The target is excinuclease ABC subunit C from Flavobacteriales, possibly a single domain of it.

Target sequence: MCYCYILYSKSLNKYYIGHSCENLQERLRRHLSAHNGFTSKVKDWIIVYTEKFCSKAQAYKREREIKAWKSKLKIQKLISEKNRIEHPDL

Starting binder sequence: DPNLSPPARDLIADLRELLPQFRAAVRAGDRKEILAPIAESRFAYGNLQDEGGARSRSFKKVFRKIRRVAKKAGETAFVRWLDDFAAAN

The predicted pose of the binder on its target:
């Protein structure tokens, strides 16, 4: 199982788009952890979007598609529509 | 480099595209705009390790440029992280 994912940092107001075939929480934890004496100065990155795929090639293709938008508004709309579907009114 | 996977090739290109933004942020002294390319670089470098492109000439070239900008910005912790990354690959 592979994923296309989007990270968001509120403090930077920035998105990062990637793909992975590993557990995304472990992937994020490794990206943010201290490593060889280095401490990340920005640790508020969270996963705000995931999309499952049967193959790495499909997840990678989706990542490049989203990156090609070069538009925060389109990314925000994608996240909002996905959240509405997966988490309807509480 | 002809032996790079498409994901590795694209990650190196993404790092290369960060350079103008990173240089501009350093010149302006804008802390948020300096930290954003640092975080993006860390994510991309980690993903590049998984793709196997960290030893390529294309990567080493962009790595040196990012490191130079980080050092000029006084981002000593990030420079040390970059050096540790290079030593691990």
């Amino acid at each position: 199982m592979c994923y296309c994912y989007i990270l968001y940092s509120k403090s930077l107001n920035k998105y990062y788009i990637g793909h992975s075939c590993e557990n995304l929480q472990e992937r994020l934890r490794r990206h943010l952890s201290a490593h060889n004496g280095f401490t990340s100065k920005v640790k508020d990155w969270i996963i705000v979007y995931t999309e499952k795929f049967c193959s790495k090639a499909q997840a990678y293709k989706r990542e490049r598609e989203i990156k090609a938008w070069k538009s925060k508004l389109k990314i925000q709309k994608l996240i909002s529509e996905k959240n509405r579907i997966e988490h309807p009114d509480l | 480099d002809p032996n790079l996977s498409p994901p590795a090739r694209d990650l190196i290109a993404d790092l290369r595209e960060l350079l103008p933004q990173f240089r501009a942020a350093v010149r302006a002294g804008d802390r948020k705009e300096i930290l954003a390319p640092i975080a993006e670089s860390r994510f991309a470098y980690g993903n590049l390790q998984d793709e196997g492109g960290a030893r390529s000439r294309s990567f080493k070239k962009v790595f040196r440029k990012i490191r130079r900008v980080a050092k000029k910005a006084g981002e000593t912790a990030f420079v040390r992280w970059l050096d540790d990354f290079a030593a691990a690959n």

All structures and binding outcomes described here are computed, not measured.

The first trial pairs E40L with F63Y. The binder's E40, in helix 2, only grazes target Y16, and its F63, in helix 3, has no steady target contact. With these changes, predicted affinity rises sharply, and both are kept. L40 rests against target Y16 and W45, binder N47 gains a hydrogen bond to target Y5, and Y63 makes no steady contact. Leucine probably suits this aromatic patch better than a carboxylate, although neither change is tested alone.

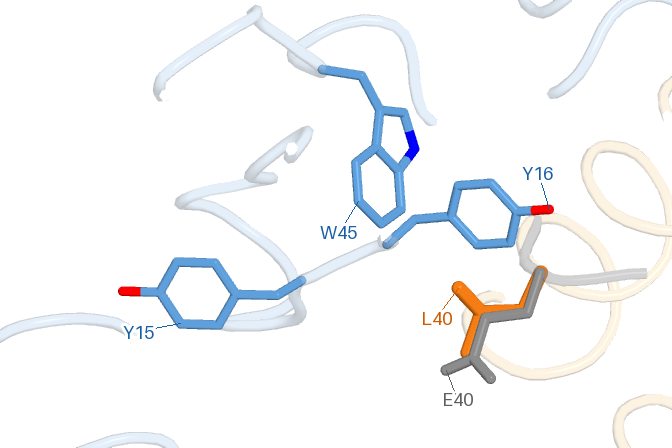
E40L beside target Y15, Y16 and W45, with the old side chain gray, the new one orange and target residues blue. The close-ups each come from a single predicted structure, whose polar contacts are dashed; some don't hold up in repeat predictions, and the text doesn't count them.

Next, Y45M replaces a helix 2 tyrosine that has no lasting contact with the target. Compared with the best design so far, this binder shows a gain in predicted affinity, and the change is carried forward. M45 has no lasting contact either, and binder R42 and F78 lose their packing against target F38. The contacts do not explain the gain.

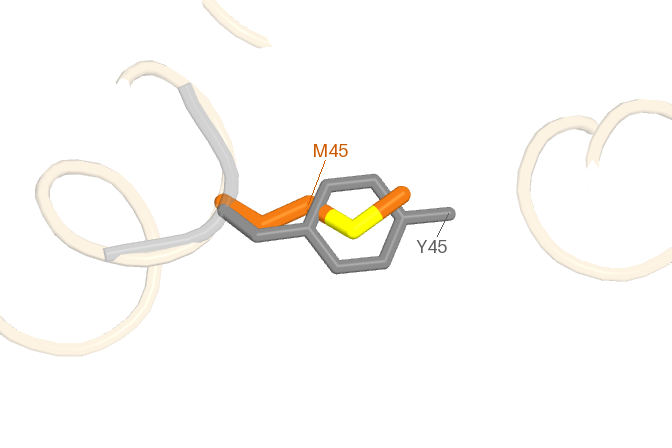
Y45M, with no target residue near enough to be drawn.

The binder is then changed by P7L, at a helix 1 proline that lies against target H19 and Y60. What follows is a large impairment of predicted binding, so P7 stays. Leucine touches the same two residues, while binder R42 regains target F38 and binder N47 loses its bond to target Y5. Proline's compact, rigid ring may help position the start of the helix.

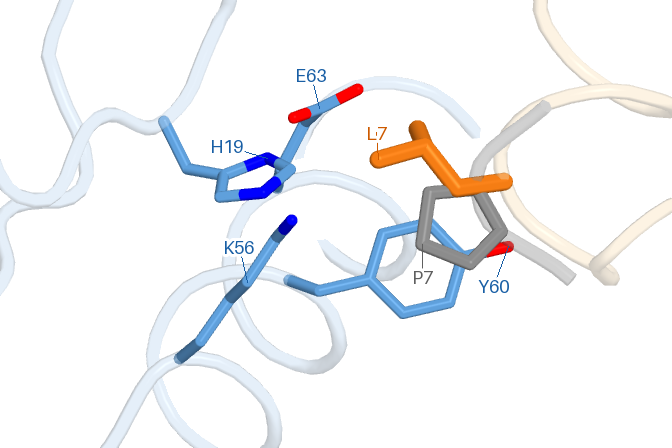
P7L with target H19, K56, Y60 and E63.

Trial 4 combines L11Y in helix 1 with D50Y in helix 2. L11 brushes target Y16, while D50 forms salt bridges with target R27 and R30, near the like-charged E22. Modelled affinity falls, and the pair is dropped. Y11 hydrogen-bonds to target H19 and E63, and Y50 lies against both arginines, bonding to R30. Binder R31 also comes near the like charge of target K41. The new bonds may not repay the lost salt bridges.

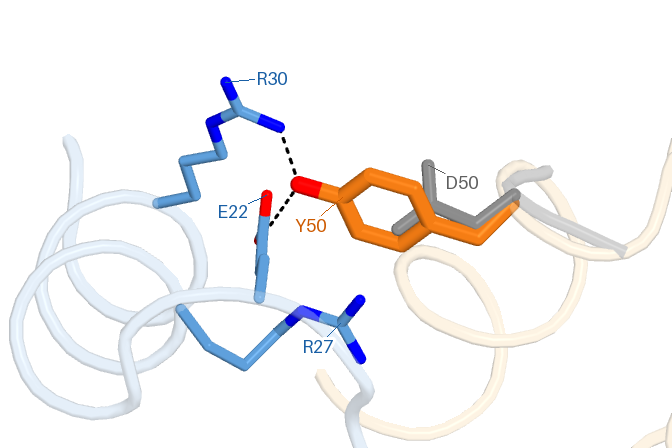
D50Y with target E22, R27 and R30.

L40W and N47L both fall in helix 2, where L40 contacts target Y16 and W45, and N47 hydrogen-bonds to target Y5, Y16 and R27. Against the best design so far, the variant shows a large loss of predicted affinity and is set aside. It cannot be placed reliably on the target, so its contacts are unknown. Tryptophan may be too bulky, leucine may leave polar partners unsatisfied, or both.

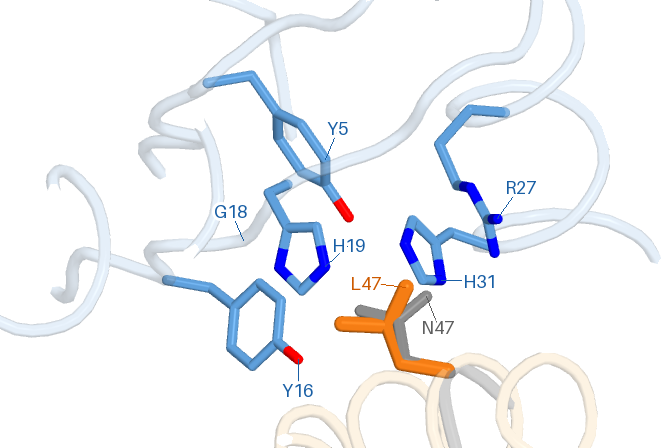
N47L, laid onto the earlier design's pose, with target Y5, Y16, G18, H19, R27 and H31.

Trial 6 applies N47D to the same asparagine, the partner of target Y5, Y16 and R27. The result is enhanced binding in the prediction, and D47 is adopted. It hydrogen-bonds to target Y16 and H31 and forms a salt bridge with R27, giving up Y5. Binder R42 regains target F38, and binder P7 leaves target H19. Aspartate probably helps by keeping asparagine's size and polarity while adding a charge that complements the arginine.

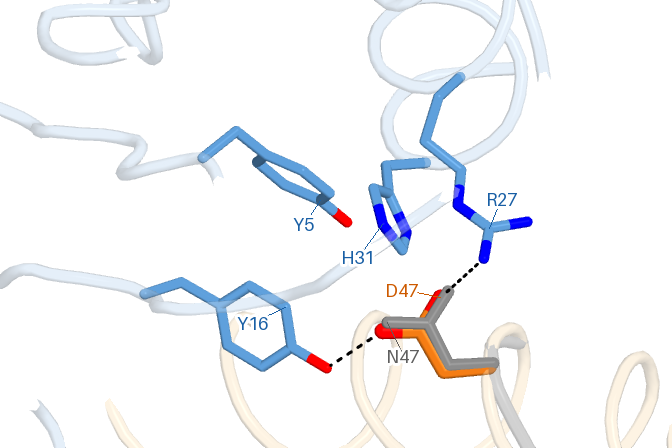
N47D with target Y5, Y16, R27 and H31.

D14E and R42P come next. D14, in helix 1, pairs with target R64 and K67 near E63, while R42, in helix 2, bonds to the backbone of target S33 and leans on F38. With these changes, computed affinity falls steeply, and neither is kept. E14 holds only the K67 bridge, and P42 touches target F38 and T39. Among other shifts, binder L35 and A39 lose target V42 and W45, respectively. Proline removes the bond to S33 and may distort helix 2, though this trial alone cannot assign blame.

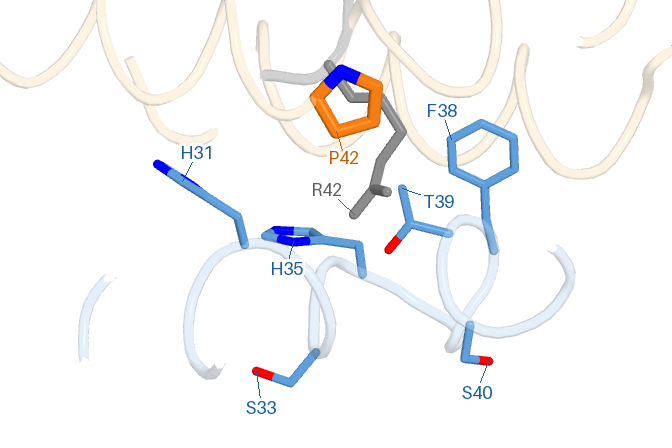
R42P with target H31, S33, H35, F38, T39 and S40.

Trial 8 makes E17S and Q21D in helix 1, where E17 forms a salt bridge with target K70 and Q21 just reaches target K14. Relative to the best design so far, predicted affinity is essentially unchanged, and the pair is not adopted. Neither new residue contacts the target steadily, which suggests that the K70 bridge contributes little.

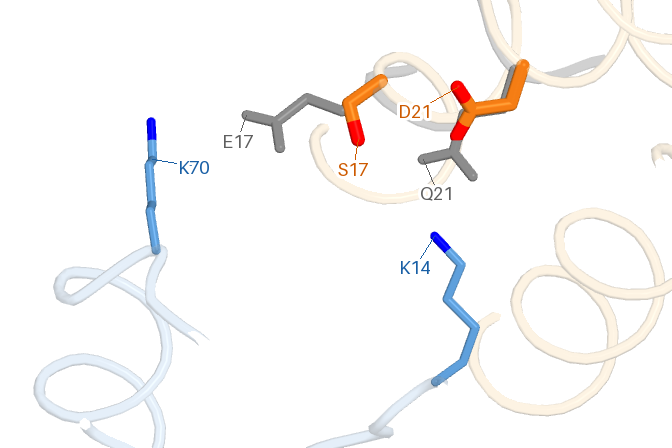
E17S and Q21D with target K14 and K70.

The binder is next changed by D84E, at a helix 4 aspartate that touches and hydrogen-bonds to target N36. No net effect on modelled binding follows, and D84 remains. Glutamate makes the same contacts, so the site appears to have room for a longer side chain.

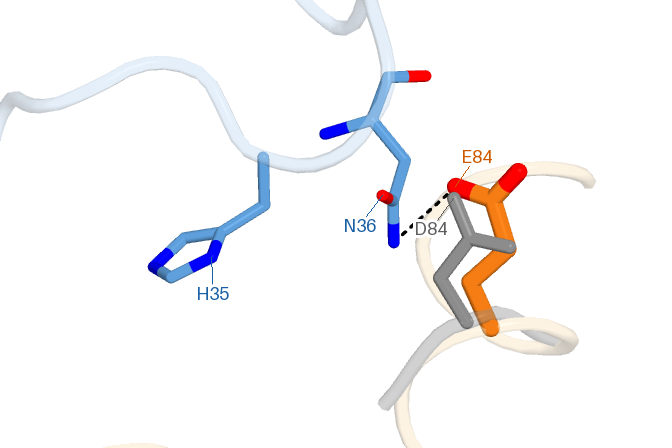
D84E with target H35 and N36.

Trial 10 joins P6V in helix 1 to F78I in helix 4. P6 sits against target Y60 and bonds to it through the backbone, while F78 skims target F38. Predicted affinity drops sharply, and both changes are discarded. V6 still touches Y60 but lacks the hydrogen bond. I78 and binder I38 meet target F38, while binder A39 and D84 lose their packing against target W45 and N36. Either the lost bond or the repacking could be responsible.

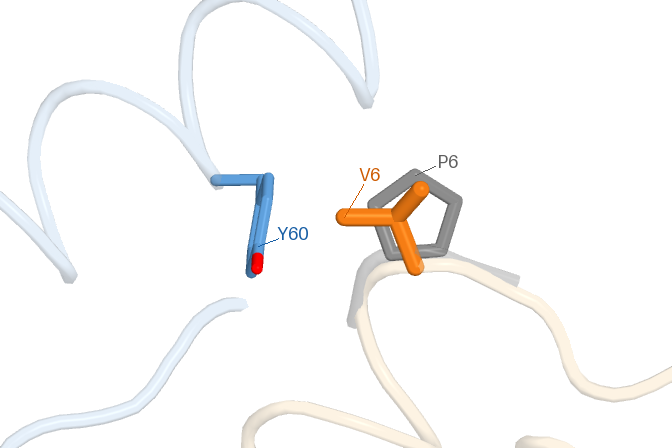
P6V with target Y60.

E51L and R80K replace a helix 2 glutamate that pairs with target K56 and a helix 4 arginine that grazes target N36. Compared with the best design so far, this binder shows a large loss of computed affinity and is not kept. L51 scarcely reaches K56, K80 still grazes N36, and binder P6 no longer packs against target Y60. The lost salt bridge is the likelier cause, though it is not isolated.

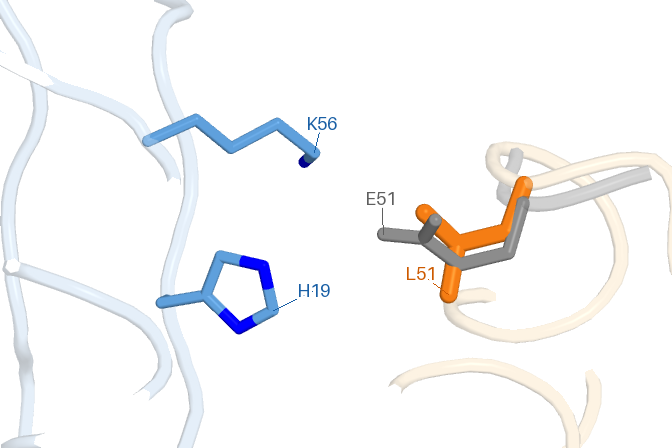
E51L with target H19 and K56.

Trial 12 makes D14E alone, at the aspartate that bridges target R64 and K67. Predicted binding sees no net effect, and D14 stays. E14 keeps K67 and loses R64, but also escapes the like charge of target E63, perhaps an even trade. Among other shifts, binder E17 loses its bridge to target K70. Since D14E is tolerated alone, R42P probably drives the loss in trial 7.

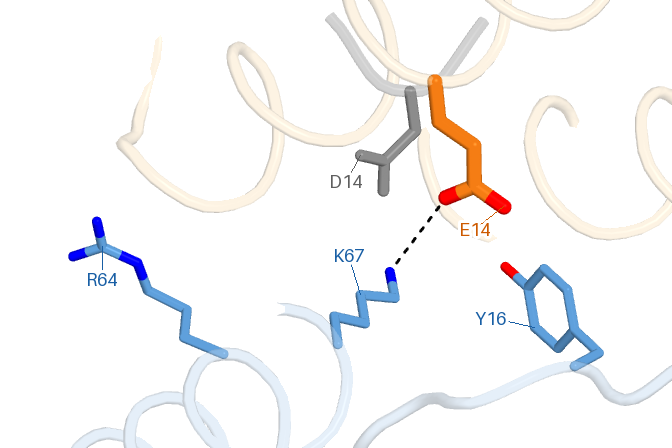
D14E with target Y16, R64 and K67.

The binder is then modified through E17L and A39G. E17 pairs with target K70, and A39, in helix 2, nestles against target W45. Expected affinity falls greatly, and the pair is dropped. Neither new residue holds a target contact, although binder P7 gains target H19 and binder I38 and F78 gain target F38. Because the K70 bridge seems dispensable in trials 8 and 12, suspicion falls on glycine, which removes a packing methyl group and can loosen a helix. A cost from L17 remains possible.

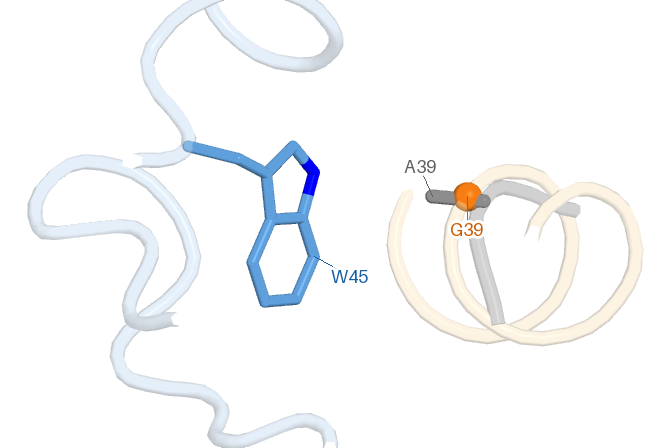
A39G with target W45.

D84Q removes the charge from the helix 4 residue that bonds to target N36. Against the best design so far, this binder shows no appreciable change in predicted affinity, so D84 is retained. Glutamine touches N36 and bonds to its backbone, suggesting that charge is unnecessary here.

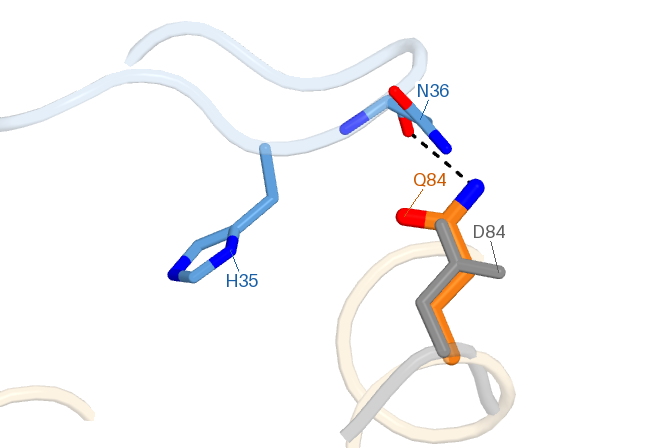
D84Q with target H35 and N36.

Trial 15 changes helix 2 by L35Q and D50T. L35 lies against target K41 and V42, and D50 bridges target R27 and R30. What follows is impaired binding in the model, and neither change is kept. Q35 only brushes target L12, K41 and V42, and T50 hardly reaches the arginines. Lost nonpolar packing and lost charge pairing may both contribute, the latter echoing trial 4.

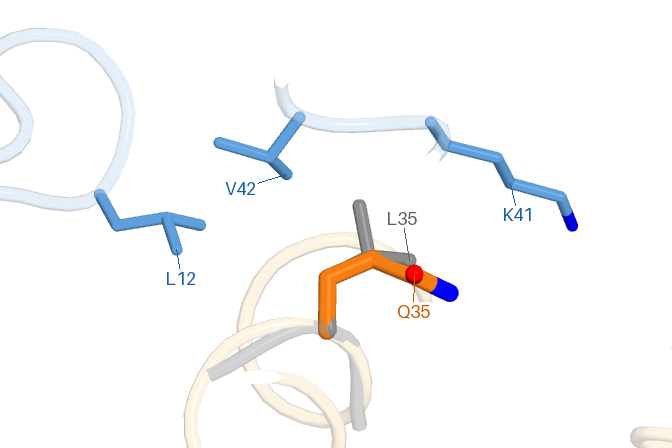
L35Q with target L12, K41 and V42.

Through D84T, a branched side chain replaces the aspartate bonded to target N36. Predicted affinity holds steady, and the change is not adopted. Threonine touches N36 without a hydrogen bond, so that bond also appears dispensable.

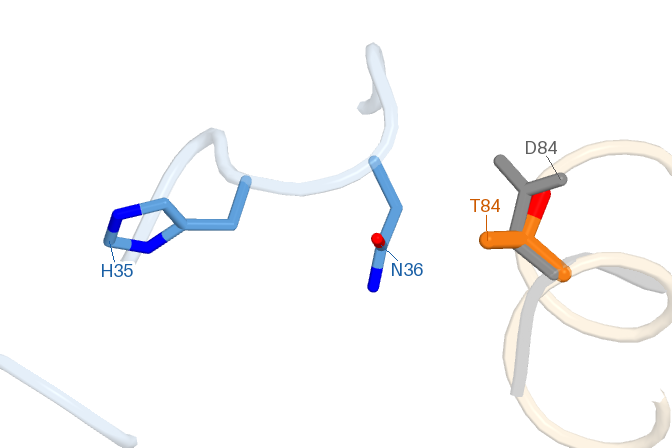
D84T with target H35 and N36.

The best design overall carries E40L, Y45M, N47D and F63Y. It is predicted to bind far better than the starting design, and its interface is modelled with confidence.

Final binder sequence: DPNLSPPARDLIADLRELLPQFRAAVRAGDRKEILAPIALSRFAMGDLQDEGGARSRSFKKVYRKIRRVAKKAGETAFVRWLDDFAAAN

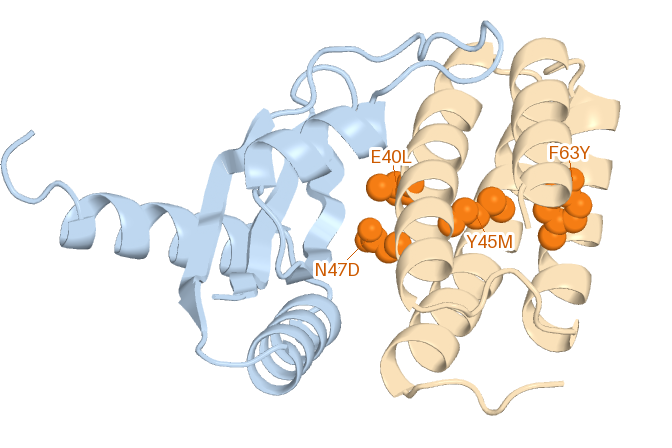
The final complex, with the target pale blue, the binder pale orange and side chains that differ from the start as orange spheres.

The predictions favor a binder whose helix 2 covers the target's aromatic patch with nonpolar side chains. Binder A39 meets target W45, and binder L40 and the untested F43 meet both Y16 and W45, with binder L35 nearby against target K41 and V42. Further along, they favor acids: binder D47 at target R27, D50 at R27 and R30, and E51 at K56. Of these acids, only D47 is supported by a single change. In helix 1, they favor proline at position 7, and probably at 6, against target Y60. Binder M45 is also preferred, for reasons the contacts do not reveal.

Binder positions 14, 17, 21 and 84 tolerate the polar replacements tried. The predictions argue against leucine at position 7 and, on the evidence of paired changes, against proline or glycine on the contact face of helix 2, removal of the acids at 50 and 51, and a bulky residue at 40 combined with a nonpolar one at 47.